Changes to a minibinder against bacterial serine acetyltransferase

The target is bacterial serine acetyltransferase.

Target sequence: MSTNLGFTIPRHVFGPGLSIAHWGSIVVHPDVRVGKNCRIHSAVNIGVFNEKCPIIGDNVYIAPGAKLFGGIIIGNNVTIGANAVVNKDVPSNVTVGGIPAKIISENNSSGLIVKGYERACRK

Starting binder, the initial reference: GKSSSKYMSREMLIQMLMHAPQAAHQAKKQGKKSPMTEDDMEKFLEFAGKNEEVSEEEFIKFAKENGFSEEFFALKDEFMEEHMAQ

Predicted structure:
Amino acid sequence: MSTNLGFTIPRHVFGPGLSIAHWGSIVVHPDVRVGKNCRIHSAVNIGVFNEKCPIIGDNVYIAPGAKLFGGIIIGNNVTIGANAVVNKDVPSNVTVGGIPAKIISENNSSGLIVKGYERACRK
Amino acid sequence: GKSSSKYMSREMLIQMLMHAPQAAHQAKKQGKKSPMTEDDMEKFLEFAGKNEEVSEEEFIKFAKENGFSEEFFALKDEFMEEHMAQ
Repeated sequence: MSTNLGFTIPRHVFGPGLSIAHWGSIVVHPDVRVGKNCRIHSAVNIGVFNEKCPIIGDNVYIAPGAKLFGGIIIGNNVTIGANAVVNKDVPSNVTVGGIPAKIISENNSSGLIVKGYERACRK
Repeated sequence: GKSSSKYMSREMLIQMLMHAPQAAHQAKKQGKKSPMTEDDMEKFLEFAGKNEEVSEEEFIKFAKENGFSEEFFALKDEFMEEHMAQ
């Protein structure tokens, strides 16, 4: 009997323009808040730690396998690299990667998330 | 593995960390302390980031040296049983 426990994406977590790559398990805690135009891939987990959940801004790209935990604030226009584990705040307009995640690009990240449909959503 | 030692890849270490929030939730429901503190999580992530693969013995040494709780070791043992298959 199939369930959606491993695929639970609460509708009220994400703002408009969400794009989901629904390959594999995606688990997002219902108290997480995410802004507009998020792109989220498979095997991503965004979860609670010590009863606090991430707050994530607009235009954030979350690559496959990324893990975001606890009461952190992710800014706007952030790219989170594949399999990155993010346990600290991330300023807007950067790319982070690695375990634990570190900033790997500090300049204009808009070109890093340029996809046809994502650009259209920004009009 | 073909040796008697078990090994934990970085990916397995991160998967183990993924179980910690759920285990902490269950512990709270039972009035028990979380298996990992925020400090423990930070130390765990630094360790996992530096090591592509570690033996179980190396992992246990790390956890003991950093004062990880008995609840954490129970979590590790359960995780290892689930992931012992190749």

All structures and effects on binding are computed estimates, presumably reasonable but never measured.

Trial 1. When I14->E is modeled, the complex with the target is strongly destabilized. In the reference, I14 on the binder's first helix rests against target V85 and I99. With glutamate there, the binder has no reliable placement, probably because a charge is costly to bury against two hydrophobic side chains. I14 stays.

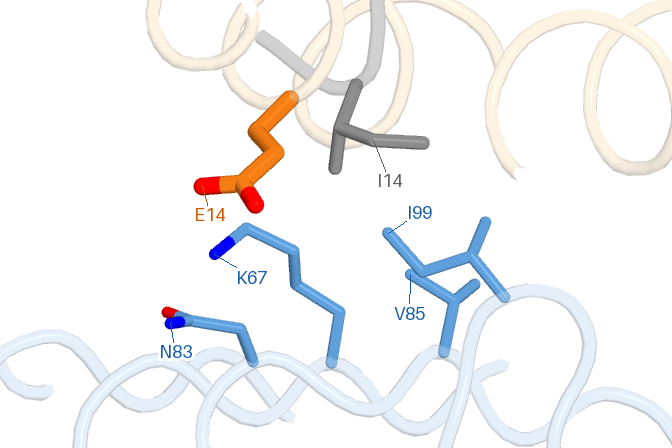
I14->E near target K67, N83, V85 and I99, with the old side chain gray, the new one orange and target residues blue. Here and below, any dashes link polar atoms that lie close in one sampled model; the description keeps to bonds found in a majority of the models.

Trial 2. Against the target, the L45->Y variant is predicted to perform far worse than the reference. L45, on the binder's second helix, fits against target V85, N87 and P100. The variant settles into no dependable binding position, which suggests too little room for a tyrosine ring. L45 stays.

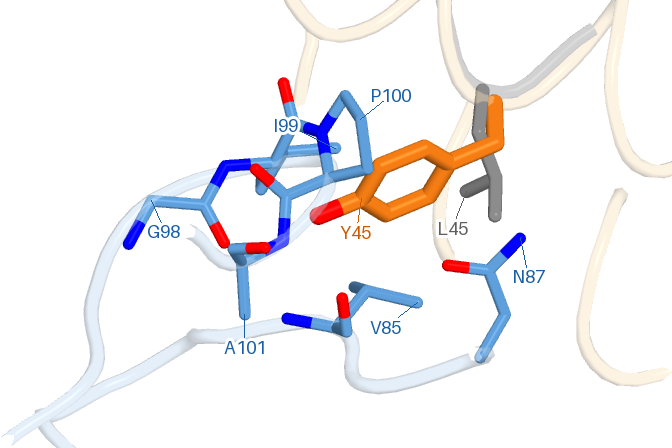
L45->Y, overlaid on the reference pose, near target V85, N87, I99 and P100.

Trial 3. The binder with I14->W is expected to bind the target much less avidly than the reference. Tryptophan replaces the isoleucine that meets target V85 and I99, and the binder's placement becomes uncertain. Hydrophobic character alone seems insufficient here, and the indole is probably too bulky. The change is dropped.

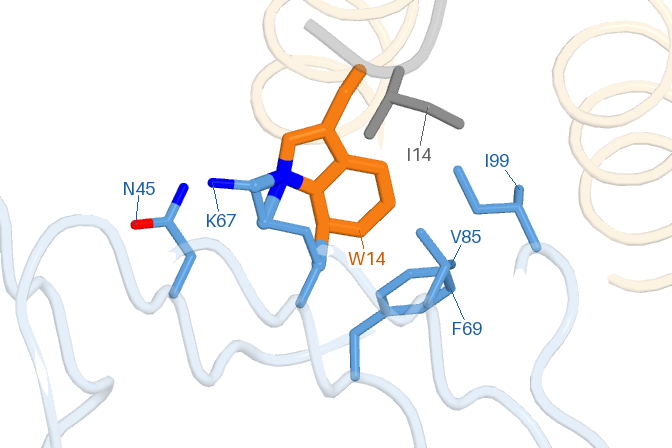
I14->W near target N45, K67, F69, V85 and I99.

Trial 4. For P21->I with K50->E, predicted binding improves relative to the reference. P21 in the binder's first helix only grazes target V48, whereas I21 lies against target F49 and F69. Binder position 50 has no lasting target contact as either residue. Elsewhere, binder H25, M36 and M41 gain contacts with target V48, F49 and N87, respectively, while binder E38 loses its hydrogen bond to target N50. Isoleucine plausibly covers the aromatic rings better and suits a helix more than proline does, but the two changes arrive together, so neither can take the credit. Both enter the new reference.

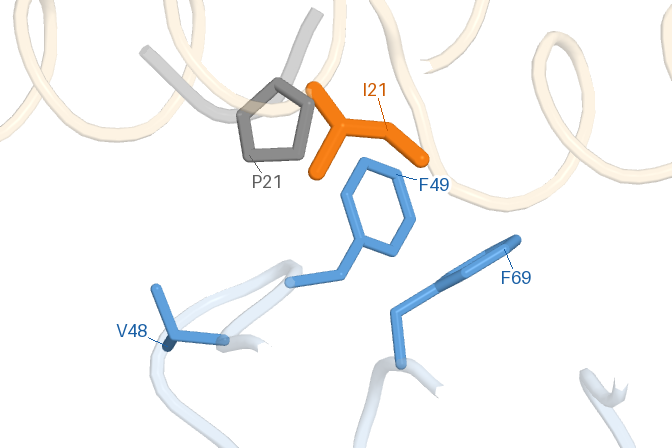
P21->I near target V48, F49 and F69.

Trial 5. When I21->Y and K28->N are modeled together, the complex is greatly destabilized. Binder Y21 still meets target F49 and F69. Binder K28, however, had both packing and a salt bridge with target E51, and the shorter, neutral N28 only brushes target N50 and E51. The contacts of binder M36 with target F49 and binder M41 with target N87 also disappear. The lost charge pair, crowding by tyrosine, or both could be responsible. Neither change is kept.

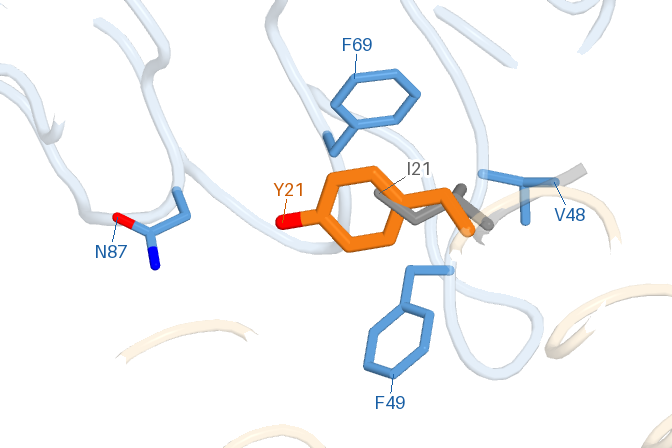
I21->Y near target V48, F49, F69 and N87.

Trial 6. The M41->E variant performs worse than the reference in the prediction. Like methionine, glutamate at this second-helix position touches target F49, F69 and N87, and it adds a hydrogen bond to N87. Binder M36 loses contact with target F49. The new bond probably cannot repay the cost of stripping water from a carboxylate beside two phenyl rings. M41 stays.

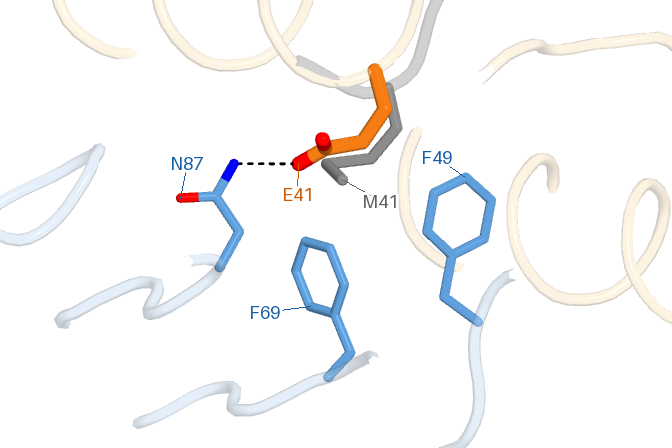
M41->E near target F49, F69 and N87.

Trial 7. The binder with F59->L is expected to bind about as avidly as the reference. Position 59 is on the binder's third helix, and neither side chain makes sustained contact with the target. Binder E38 regains its hydrogen bond to target N50 and binder M36 leaves target F49, with no evident net effect. The reference keeps F59.

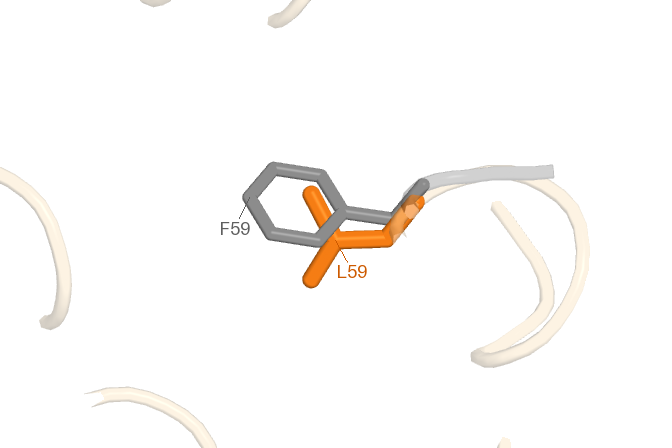
F59->L, with no target residue close enough to be drawn.

Trial 8. For E38->K with L45->Y, predicted binding deteriorates sharply. In the reference's second helix, E38 leans on target F49, and L45 meets target V85, N87, I99 and P100. The variant cannot be placed with confidence. L45->Y was already very damaging alone and may explain the result, leaving the effect of the charge reversal at 38 unknown. Both changes are dropped.

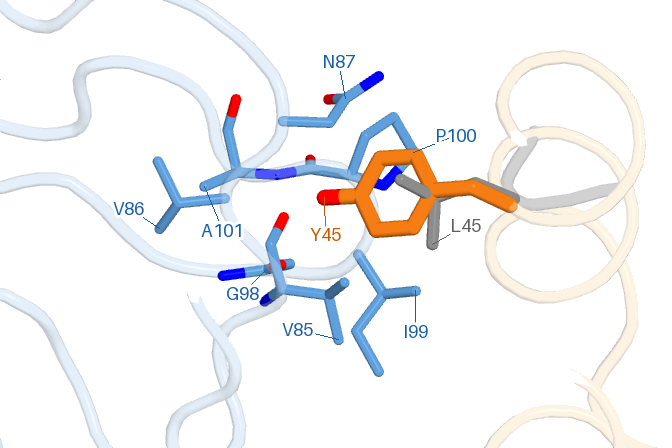
L45->Y, overlaid on the reference pose, near target V85, N87, G98, I99 and P100.

Trial 9. When I14->V is modeled, the complex is stabilized. Valine touches target V85 and I99 just as isoleucine does, so the contacts alone do not explain the gain. It is one carbon smaller and still branched at the beta carbon, which may let it sit more comfortably in a tight space. V14 joins the reference.

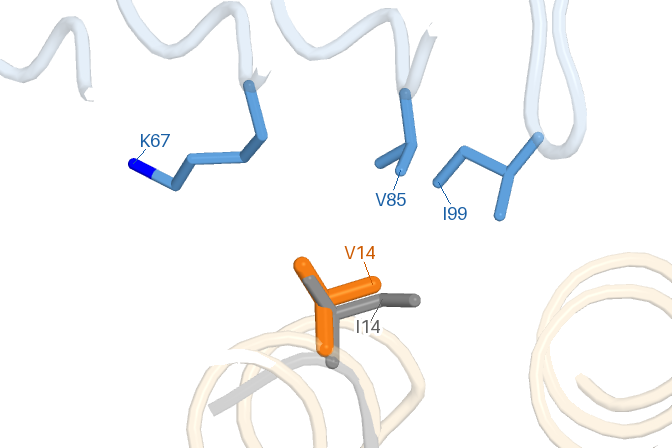
I14->V near target K67, V85 and I99.

Trial 10. Against the target, the M18->N variant is computed to perform far worse than the reference. M18, on the binder's first helix, spans target K67 and F69, while asparagine reaches only K67. A short polar side chain probably leaves the F69 ring without useful hydrophobic cover. M18 stays.

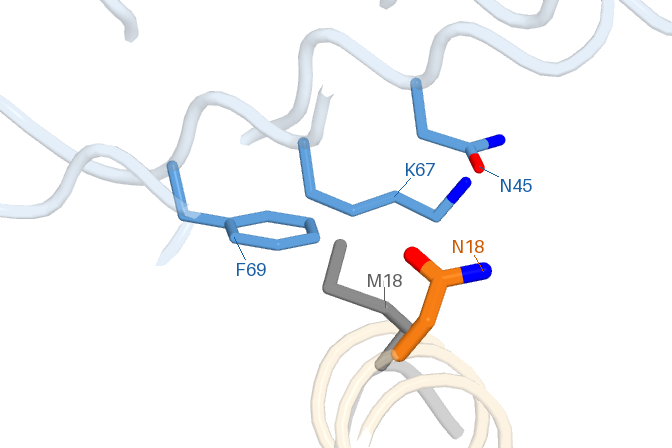
M18->N near target N45, K67 and F69.

Trial 11. The binder with V14->Q is predicted to bind far less avidly than the reference. Glutamine keeps the contact with target V85, adds one with target K67 and forms a hydrogen bond to the backbone of target N83, but gives up target I99. A longer polar side chain appears to be a poor trade for compact nonpolar packing, even when it finds a bonding partner. V14 stays.

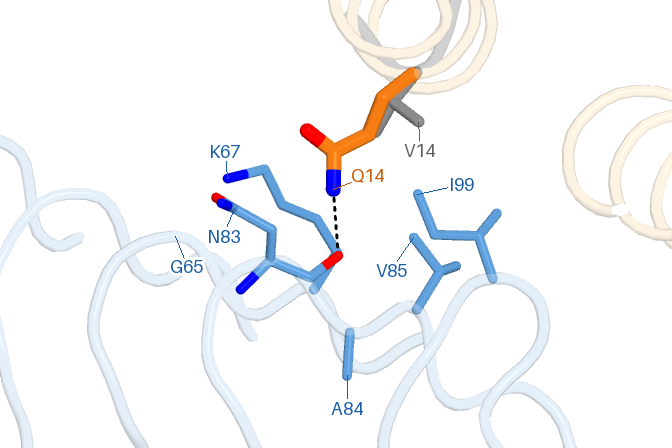
V14->Q near target K67, N83, V85 and I99.

Trial 12. For V14->L, computed binding deteriorates greatly relative to the reference. Leucine meets the same target residues, V85 and I99, so no lost contact accounts for this. Since both valine and isoleucine fare much better, shape is the likely cause: leucine branches one carbon farther from the backbone and may put bulk where there is little room. The change is dropped.

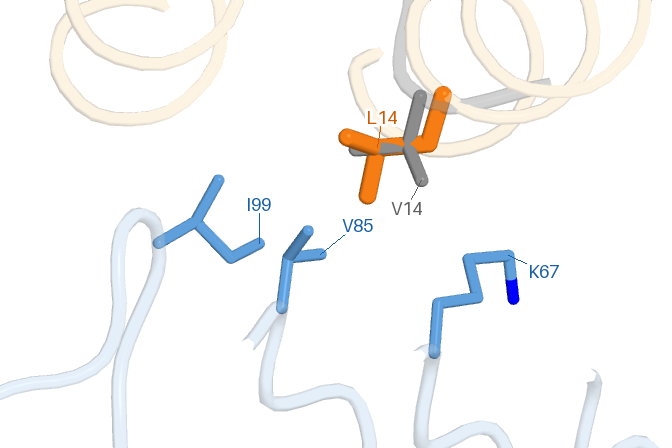
V14->L near target K67, V85 and I99.

Trial 13. When M18->Y is modeled, the stability of the complex is essentially unaffected. Tyrosine preserves the contacts with target K67 and F69, adds target N45 and forms a hydrogen bond to the backbone of target G47. Taken with M18->N, this suggests that reaching F69 matters more than gaining polar contacts, and that a ring fits here. The reference keeps M18.

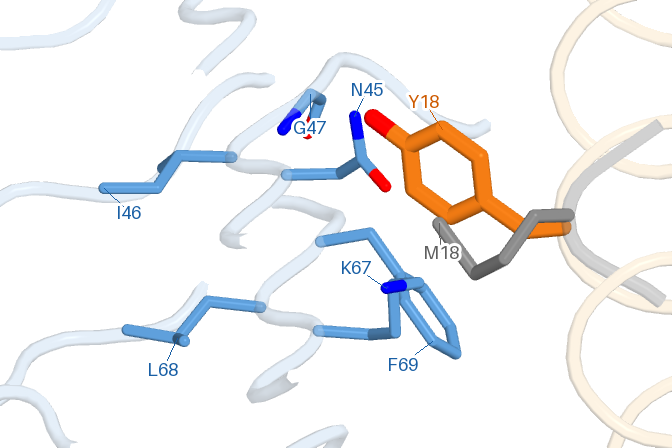
M18->Y near target N45, G47, K67 and F69.

Trial 14. The H25->N variant is predicted to perform better than the reference. H25, on the binder's first helix, rests on target V48. Asparagine retains that contact and adds hydrogen bonds to the backbone of target V48 and N50. Its small amide can both donate and accept hydrogen bonds, which probably suits the exposed backbone of this loop. N25 is carried forward.

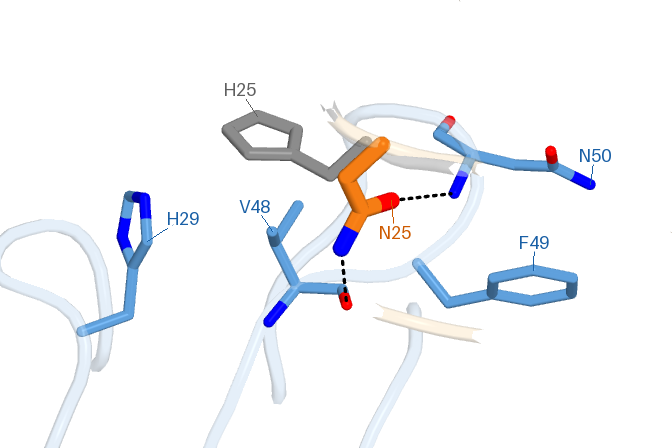
H25->N near target H29, V48, F49 and N50.

Trial 15. The binder with L45->K is expected to bind much less avidly than the reference. Leucine sits against target V85, N87 and P100, whereas the lysine variant yields no trustworthy arrangement on the target. The likely problem is a long, charged side chain entering a largely nonpolar site. L45 stays.

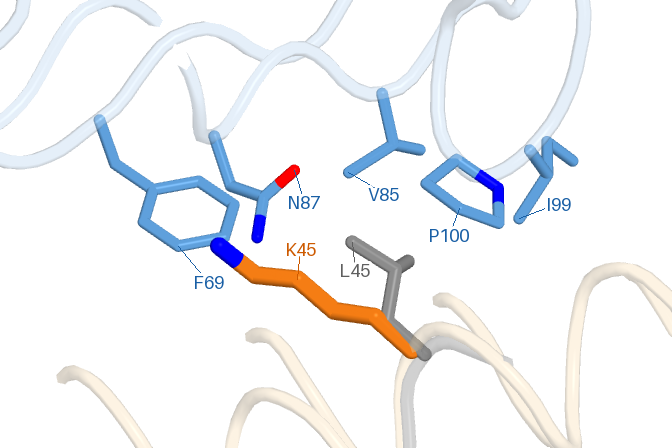
L45->K, overlaid on the reference pose, near target F69, V85, N87, I99 and P100.

Trial 16. For A48->V, predicted binding persists about unchanged. A48 on the binder's second helix scarcely reaches target I99, and valine makes fuller contact. Meanwhile, binder V14 trades target I99 for target K67, so coverage of I99 may simply pass from one binder residue to another. The reference keeps A48.

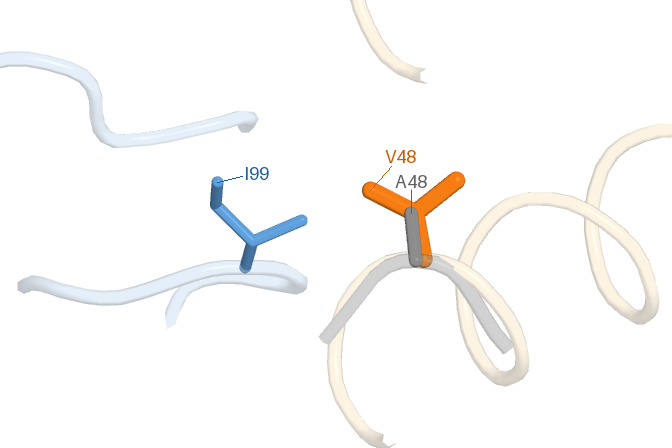
Binder A48->V near target I99.

Trial 17. When L45->I is modeled, the complex is about as stable as with the reference. Isoleucine keeps target V85, N87 and P100 and also reaches target F69 and I99. Binder V14 again exchanges target I99 for K67, and binder M41 loses target N87. The packing seems to be redistributed without net gain, consistent with a site that accepts either aliphatic shape at this size. The reference keeps L45.

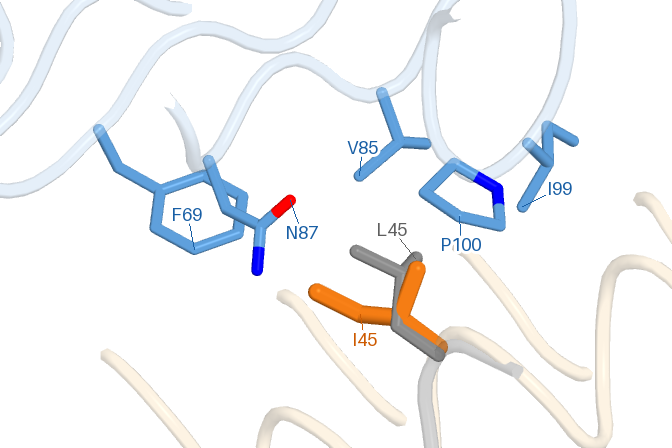
L45->I near target F69, V85, N87, I99 and P100.

The best design overall is the reference from trial 14. It carries I14->V, P21->I, H25->N and K50->E, has a confidently modeled interface, and is predicted to bind far better than the starting binder.

Final sequence: GKSSSKYMSREMLVQMLMHAIQAANQAKKQGKKSPMTEDDMEKFLEFAGENEEVSEEEFIKFAKENGFSEEFFALKDEFMEEHMAQ

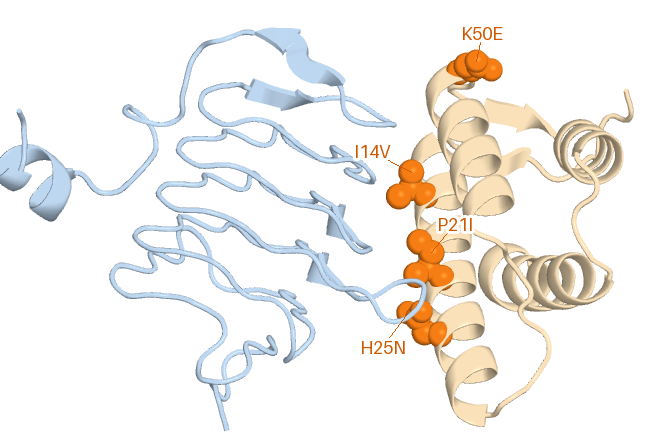
The whole final complex, with the target pale blue, the binder pale orange and side chains that differ from the start as orange spheres.

The predictions favor a binder that lays two helices across the target's aromatic pair, F49 and F69, and its nonpolar patch of V85, I99 and P100. Binder M18, I21, E38 and M41 cover the aromatic pair. Position 18 favors a side chain long enough to reach target F69, either methionine or tyrosine, and position 41 favors methionine over glutamate. Isoleucine is favored at 21, though only tested alongside another change. Binder R10, V14 and L45 cover the nonpolar patch, where position 14 favors a small beta-branched residue, valine above isoleucine, and position 45 accepts leucine or isoleucine. Along the target loop from V48 to E51, the predictions favor asparagine at binder 25 for backbone hydrogen bonds. Keeping binder K28 beside target E51 seems prudent, although its contribution is not isolated.

The predictions disfavor glutamate, glutamine, tryptophan and even leucine at binder 14, asparagine at 18, and tyrosine or lysine at 45. An added hydrogen bond accompanies a predicted gain at the loop backbone, but does not make up for placing a polar side chain against this target's hydrophobic surfaces.